# Fitting a minibinder to a C-lysozyme inhibitor

The starting design is a 69-residue minibinder with three helices, and its target is the C-lysozyme inhibitor from Dyella. The binder's second helix lies across a group of target loops, while its first and third helices meet the target's C-terminal tail.

Target sequence: MDRRYALVLVISVACVACSQPHGAASPSAGPAAHATSVAASHIARTGPQYLRDLLQHPDFASAFVALSGADQLPPWTRQGGTSTPAQRVELEGRAWWLATACKPHDCPSERILVLYDENTHAMSGLFARRKPGEPSDVDSNDPANDDWIWLGAPDDAAKQLLQQKLYSPD

Starting design: MTQKERILRILEKQLQVAEEAFEEGDLESAASLVEHMLYKVRNNGKWKEYGPEYLKRFEDLEKKIEAAQ

Predicted starting complex, target first:
Amino acid sequence: MDRRYALVLVISVACVACSQPHGAASPSAGPAAHATSVAASHIARTGPQYLRDLLQHPDFASAFVALSGADQLPPWTRQGGTSTPAQRVELEGRAWWLATACKPHDCPSERILVLYDENTHAMSGLFARRKPGEPSDVDSNDPANDDWIWLGAPDDAAKQLLQQKLYSPD
Amino acid sequence: MTQKERILRILEKQLQVAEEAFEEGDLESAASLVEHMLYKVRNNGKWKEYGPEYLKRFEDLEKKIEAAQ
């Protein structure tokens, strides 16, 4: 019984103990440190802010992906969808961002509203999907025609506001 | 303010925002806003009832945006 033990030891010689970068970093033409963004976490109030723009803010994006129910959302919601400018609304004595979007090219089928407090990063929302088999001419203001996913844990006041914004004419 | 007046005020404001985005070359924002507003005017009862003249104005802007892309 010949047991041949062939140990092939491949010793990689670490050929470069280069603890020194080649060439001192050339500070040619504009160090990037001067291009540092200021207030990247601020959401601008002087121009329209679409859901797509809000998703570029790290604190908003982090809150959005952490929402309970977010794993049930279609991919378009993470891309911003077809939206109007987010509104500043008051809820329980606090100012919130209200972002509104719908499925691109198919707004009646899927709609999302998101409430966001930029000071606390609290977030909640409502996603509505048109029930299967509902006619395309069904009134978009009738909640009986939609299935809902509550996002996060909105309290009763937030739920009421979200439903009003989704179904009320104004 | 009546509900009609409130809806018409919103329609005018959103058209202005979309026109400004178009003039600034932000075609993606302009297109997104116009599509959302057209959905409301075509499909939402009170918006459809009060906003038919805005339907044409938003459709005209949609055509401009498409031509610029």

Along helix 2, Ser32, Glu35 and His36 hydrogen-bond to the target loop around Thr82 and Ser83, and Tyr39 reaches the target's Arg111. Two salt bridges flank this center, one from Glu28 to the target's Arg52 and one from Arg6 to the target's Asp170.

The structures and every change in binding described here come from prediction, with nothing measured. Each step edits the best design so far, called the parent, and is compared with it.

## Helix 2 and its flanks

What happens on changing glutamate 35 to tyrosine? Predicted affinity falls sharply. In the parent, this helix 2 glutamate lies against the target's Thr82 and His105, hydrogen-bonding to both and to the His105 backbone. The variant has no reliably predicted position on the target, so we can only infer that a bulky ring is a poor substitute for the carboxylate.

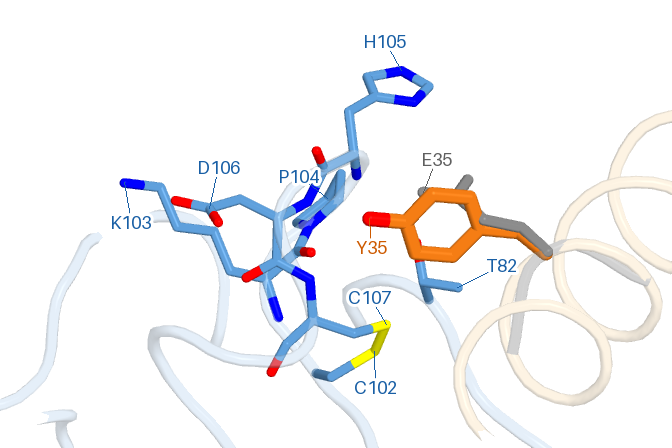
Glutamate 35 to tyrosine, overlaid on the parent's pose near target Thr82 and His105, with the old side chain gray, the new one orange and target residues blue. Only one of the repeated predictions is pictured each time, with dashes for its possible hydrogen bonds; some don't hold up in repeat predictions, and the text doesn't count them.

How about asparagine 44 to leucine, in the loop after helix 2? The variant ranks lower. Asn44 hydrogen-bonds to the target's Asn141, whereas leucine only rests against that residue and neighboring Ser140. The binder's Ile10 gains contact with the target's Asp170, but the added packing apparently does not repay the lost polar bond.

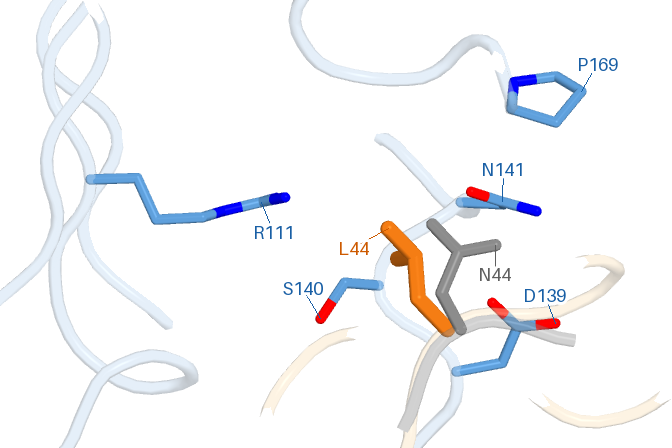
Asparagine 44 to leucine, with target Ser140 and Asn141.

What if helix 2 takes glutamate 28 to glutamine, serine 32 to tyrosine and glutamate 35 to threonine together? The calculation strongly disfavors the set. The original residues supply the salt bridge to the target's Arg52 and hydrogen bonds to its Ser83, Thr82 and His105. No dependable complex shows which of these survive, and the loss cannot be assigned to one edit.

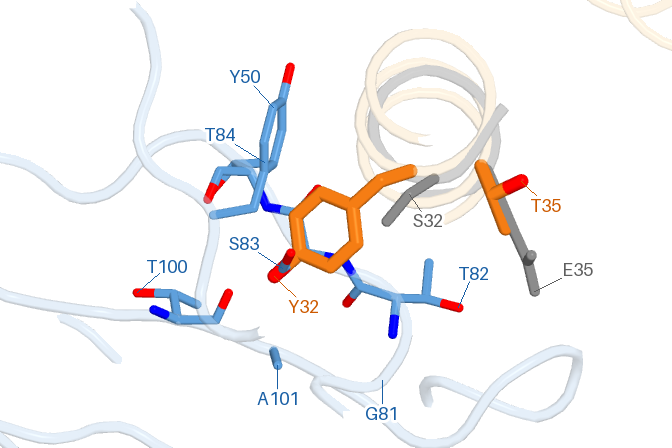
Serine 32 to tyrosine and glutamate 35 to threonine, overlaid on the parent's pose near target Thr82 and Ser83.

How does the design respond to isoleucine 7 to tyrosine, valine 17 to leucine and aspartate 26 to glutamate? It comes out far behind in the prediction. On helix 1, Ile7 sits against the target's Pro169 and Val17 against its Pro48, while the binder's loop residue Asp26 grazes the target's Arg52. Each replacement is larger, so crowding is plausible, but the variant's placement is too uncertain to tell.

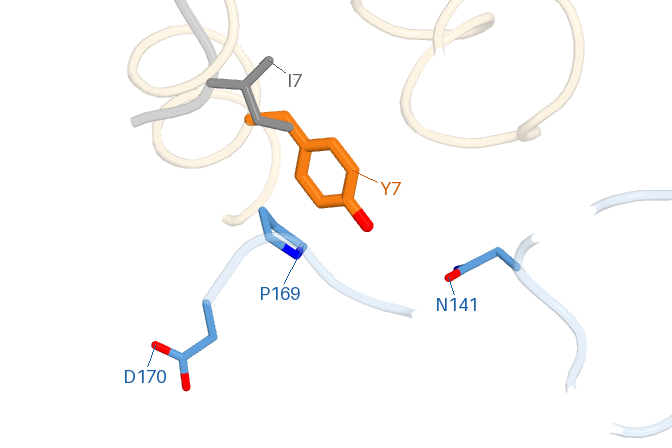
Isoleucine 7 to tyrosine, with target Pro169 and Asp170.

What does serine 32 to asparagine do alone? It is expected to hurt binding badly. Ser32 hydrogen-bonds to the backbone of the target's Ser83, and the variant finds no convincing fit. Asparagine can form hydrogen bonds too, which suggests that size and geometry matter this close to the target's main chain.

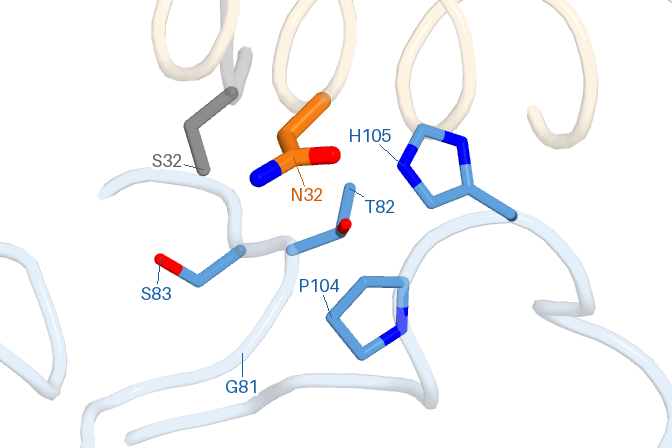
Serine 32 to asparagine, with target Gly81, Thr82 and Ser83.

And arginine 6 to histidine, combined with serine 32 to histidine and glutamate 35 to leucine? This variant ranks far lower, and its contacts cannot be read with confidence. Histidine is shorter than arginine and usually neutral, so it is less suited to a salt bridge with the target's Asp170. The other edits put a ring beside the target's Ser83 and remove the group that bonds to its Thr82 and His105. Any of these could contribute.

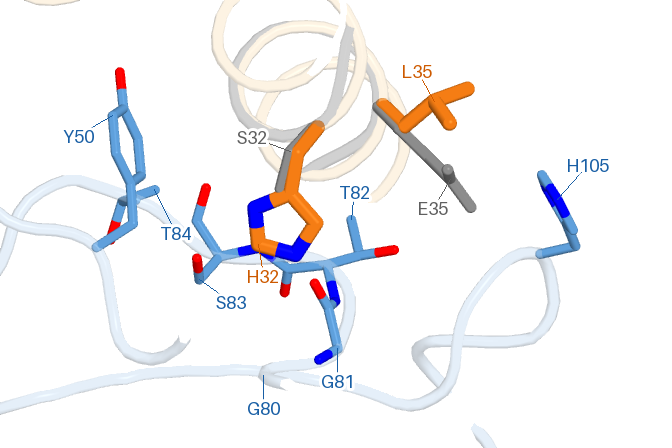
Glutamate 35 to leucine and serine 32 to histidine, overlaid on the parent's pose near target Thr82, Ser83 and His105.

Where does glutamate 35 to methionine land? Far behind the parent in the prediction, with no trustworthy bound structure. Methionine has similar reach and flexibility, but it cannot reproduce glutamate's hydrogen bonds to the target's Thr82 and His105. Taken with the tyrosine result, this points to the carboxylate as the useful feature.

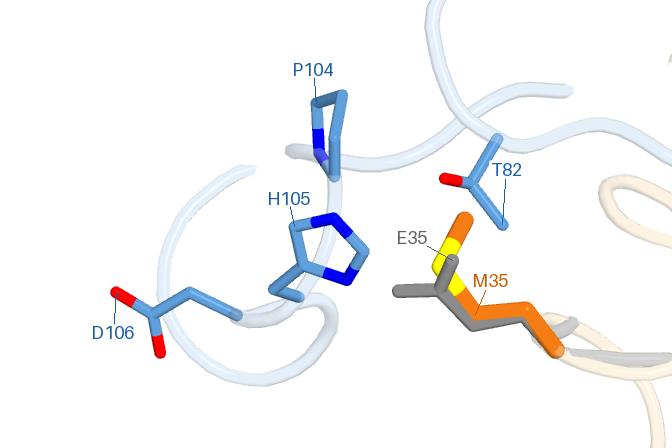
Glutamate 35 to methionine, overlaid on the parent's pose near target Thr82 and His105.

## From the target's tail to its central loops

With the starting design still the parent, what comes of isoleucine 10 to lysine? Predicted affinity rises. Ile10, on helix 1, only brushes the target's Asp170, while lysine hydrogen-bonds to that residue's backbone. Asp170 ends the target chain, and a long, positively charged side chain plausibly suits this acidic tip. Lys10 is carried forward in the new parent.

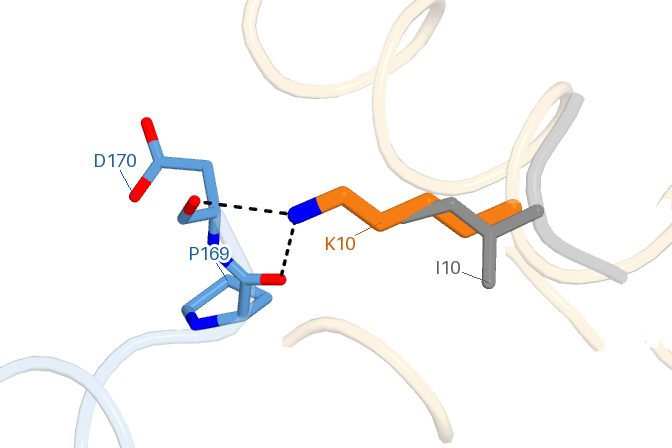
Isoleucine 10 to lysine, with target Pro169 and Asp170.

How does serine 32 to histidine fare by itself? It is heavily disfavored by the calculation, which cannot settle on a bound arrangement. An imidazole ring probably needs more room than the hydroxyl that bonds to the target's Ser83 backbone. Asparagine told a similar story, so polarity alone seems insufficient here.

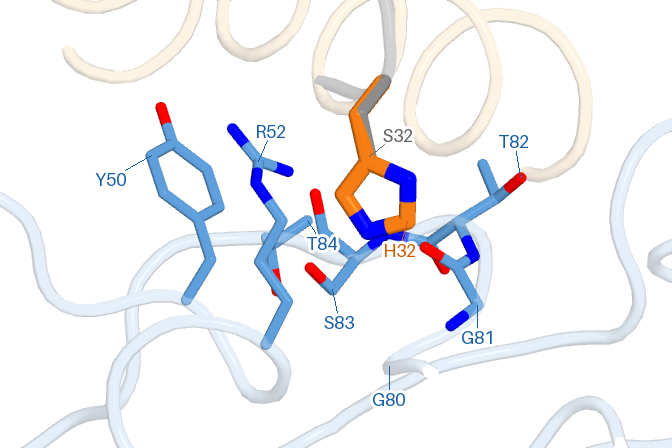
Serine 32 to histidine, overlaid on the parent's pose near target Tyr50, Thr82 and Ser83.

What follows from serine 29 to phenylalanine, histidine 36 to asparagine and tryptophan 47 to tyrosine? Predicted affinity falls steeply. In the parent, Ser29 touches the target's Tyr50 and bonds to its Arg52, and Trp47 on helix 3 leans on its Pro169. His36 nestles among the target's Ser83, Thr84, Ala101 and Cys102. With several patches altered and no reliable model of the result, the blame cannot be divided.

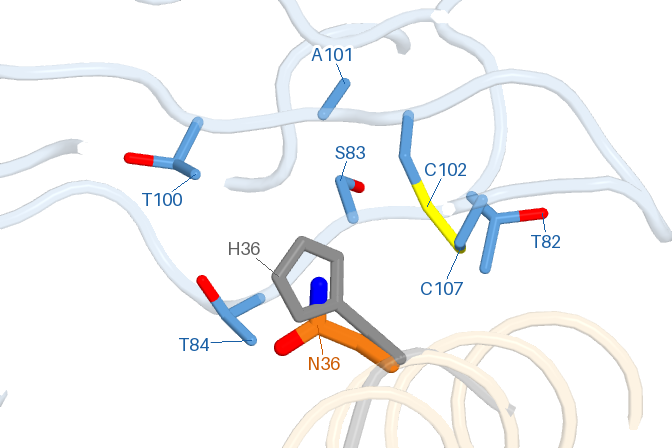
Histidine 36 to asparagine, overlaid on the parent's pose near target Thr82, Thr84 and Cys102.

What about a charge reversal, glutamate 28 to lysine? The prediction is about level, and the parent stays. Lysine gives up the salt bridge to the target's Arg52 but still lies against that residue. The bridge may be worth little because it sits at the edge of the interface, where water can screen charges.

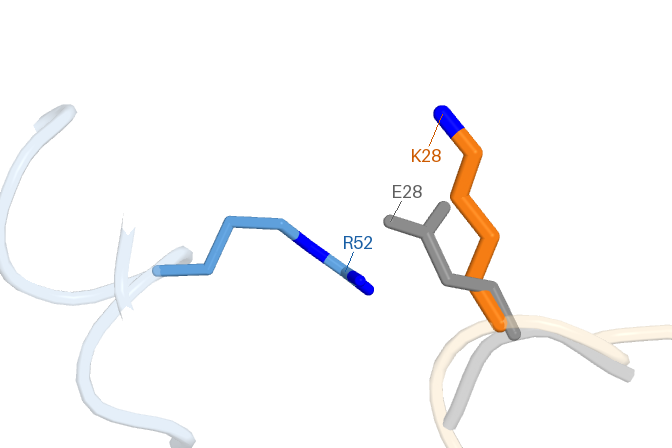
Glutamate 28 to lysine, with target Arg52.

How do glutamate 28 to arginine, glutamate 35 to serine and glycine 45 to serine perform together? They rank far lower and leave the binding mode unresolved. Serine is probably too short to match Glu35's contacts with the target's Thr82 and His105, making it a suspect given the earlier single edits. But Gly45, whose backbone bonds to the target's Asp139, also changes, as does the charge facing the target's Arg52.

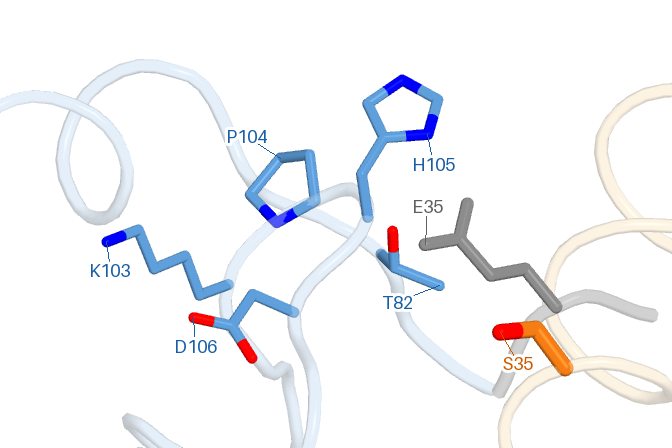
Glutamate 35 to serine, with target Thr82 and His105.

What is the effect of histidine 36 to serine? It is expected to hurt binding greatly. His36 hydrogen-bonds to the backbone of the target's Thr82 while fitting against its Ser83, Thr84, Ala101 and Cys102. The variant cannot be placed with confidence, but so small a side chain would likely leave a gap and fall short of the bond.

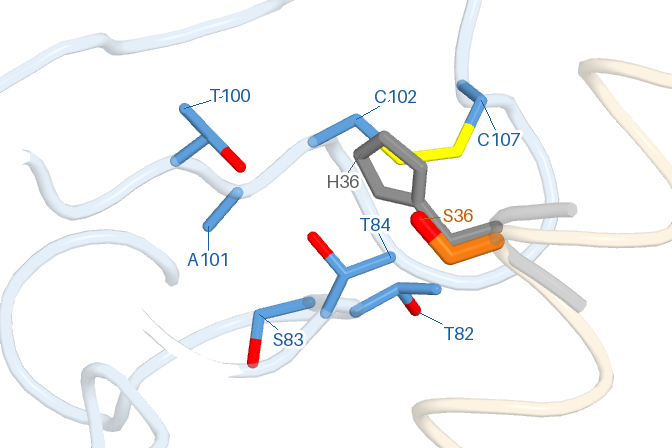
Histidine 36 to serine, with target Thr82, Thr84, Ala101 and Cys102.

One helical turn along, what does tyrosine 39 to arginine bring? A large fall in predicted affinity. Tyr39 lies against the target's Cys107, Pro108 and Arg111, and hydrogen-bonds to that arginine. No credible complex emerges for the variant. Losing the ring and setting a positive charge beside the target's Arg111 are both plausible costs.

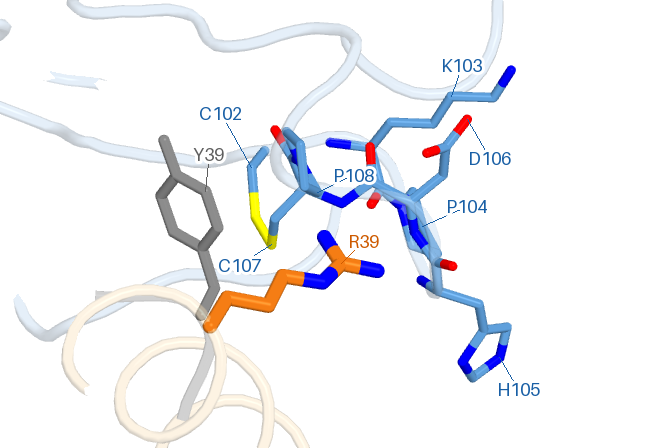
Tyrosine 39 to arginine, overlaid on the parent's pose near target Cys107 and Pro108.

## Around the target's Pro169 and Ser140

Back on helix 1, what happens with arginine 6 to proline? The variant comes out behind in the prediction. The salt bridge to the target's Asp170 disappears, and proline makes no lasting contact in its place. Proline also lacks the backbone hydrogen that a helix uses for bonding, so some of the cost may lie within the binder.

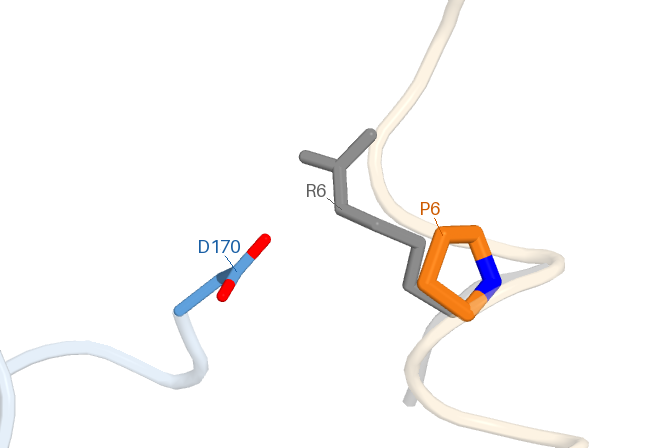
Arginine 6 to proline, with target Asp170.

How does lysine 40 to leucine, on helix 2, compare? It is favored by the calculation, and Leu40 joins the parent. Lys40 has no consistent target partner, and leucine only skims the target's Pro169.

More changes occur elsewhere. Gln14 meets the target's Pro85, and Asn44 trades its bond to the target's Asn141 for bonds to Ser140 and the Tyr167 backbone. The binder's Ile7 and Lys46 lose contact with the target's Pro169. The light touch of leucine hardly explains the gain, which may reflect a resettling of the interface.

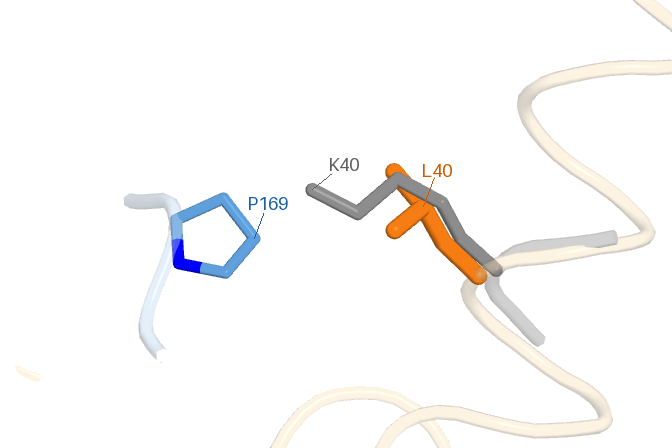
Lysine 40 to leucine, with target Pro169.

What results from leucine 33 to valine, asparagine 44 to histidine and glycine 45 to lysine? The combination ranks higher, and all three edits pass into the parent. Val33 keeps leucine's contact with the target's Thr84 and exchanges its Pro85 for its Tyr50. Where Asn44 bonds to the target's Ser140 and Tyr167, His44 rests against both and against Pro169, while hydrogen-bonding to the target's Arg111 and Asn141. The backbone bond from position 45 moves from the target's Asp139 to its Asn141.

Other binder residues adjust too. Gln14 shifts to the target's Thr84, Val17 moves from the target's Pro48 to its Pro85, and His36 bonds to the target's Thr84 backbone, while Glu35 stops packing against the target's His105. A ring that can both pack and hydrogen-bond seems well suited to position 44, though no edit can be credited alone.

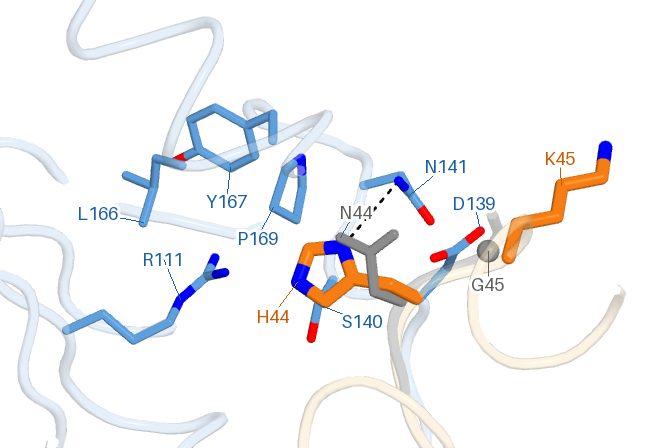
Asparagine 44 to histidine and glycine 45 to lysine, with target Arg111, Ser140, Asn141, Tyr167 and Pro169.

What does this parent make of tyrosine 39 to isoleucine? Predicted affinity falls a long way, and the binder's position becomes uncertain. Here Tyr39 contacts the target's Cys107, Pro108, Arg111 and Ser140, hydrogen-bonding to the last two. Isoleucine is hydrophobic but shorter, with no hydroxyl. Alongside the arginine result, this suggests that the site favors a flat ring with a polar tip.

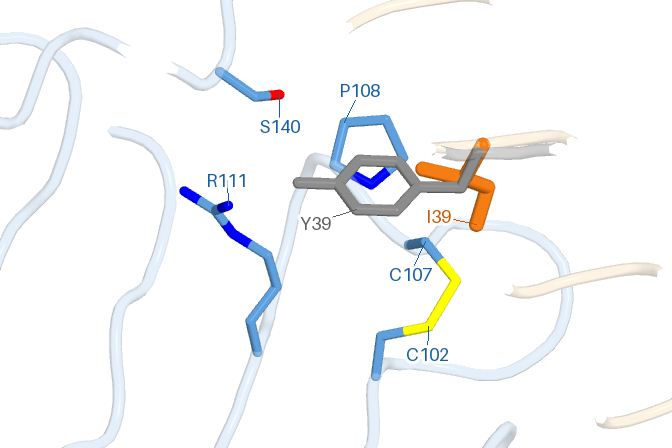
Tyrosine 39 to isoleucine, overlaid on the parent's pose near target Pro108, Arg111 and Ser140.

## The whole interface

The best design of the series is: MTQKERILRKLEKQLQVAEEAFEEGDLESAASVVEHMLYLVRNHKKWKEYGPEYLKRFEDLEKKIEAAQ

It differs from the start by Lys10, Val33, Leu40, His44 and Lys45. It ranks far higher, and its interface is predicted with confidence.

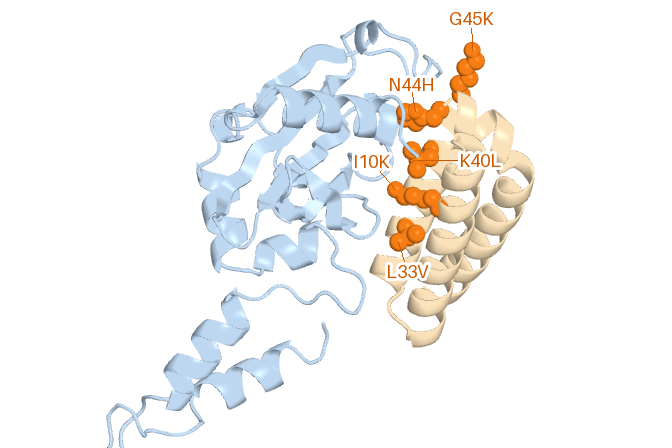
The final complex, with the target pale blue, the binder pale orange and side chains that differ from the start as orange spheres.

Against this target, the predictions favor a precise, largely polar center on helix 2. That means a small serine at 32 for the target's Ser83 backbone, glutamate at 35 for its Thr82 and His105, histidine at 36 beside its Thr84, and tyrosine at 39 for its Pro108 and Arg111. Every single edit tried at these positions is strongly disfavored.

Around that center there is more freedom. The calculations favor positive side chains at 6 and 10 near the target's acidic tail, although the Lys10 hydrogen bond is not seen in the final model. They also favor leucine at 40 and, as a group, valine at 33, histidine at 44 and lysine at 45. Position 28 accepts lysine about as well as glutamate.

The same predictions argue against extra bulk at 32, losing the carboxylate at 35, shrinking 36, removing the aromatic ring at 39, proline at 6, and a purely hydrophobic side chain such as leucine at 44.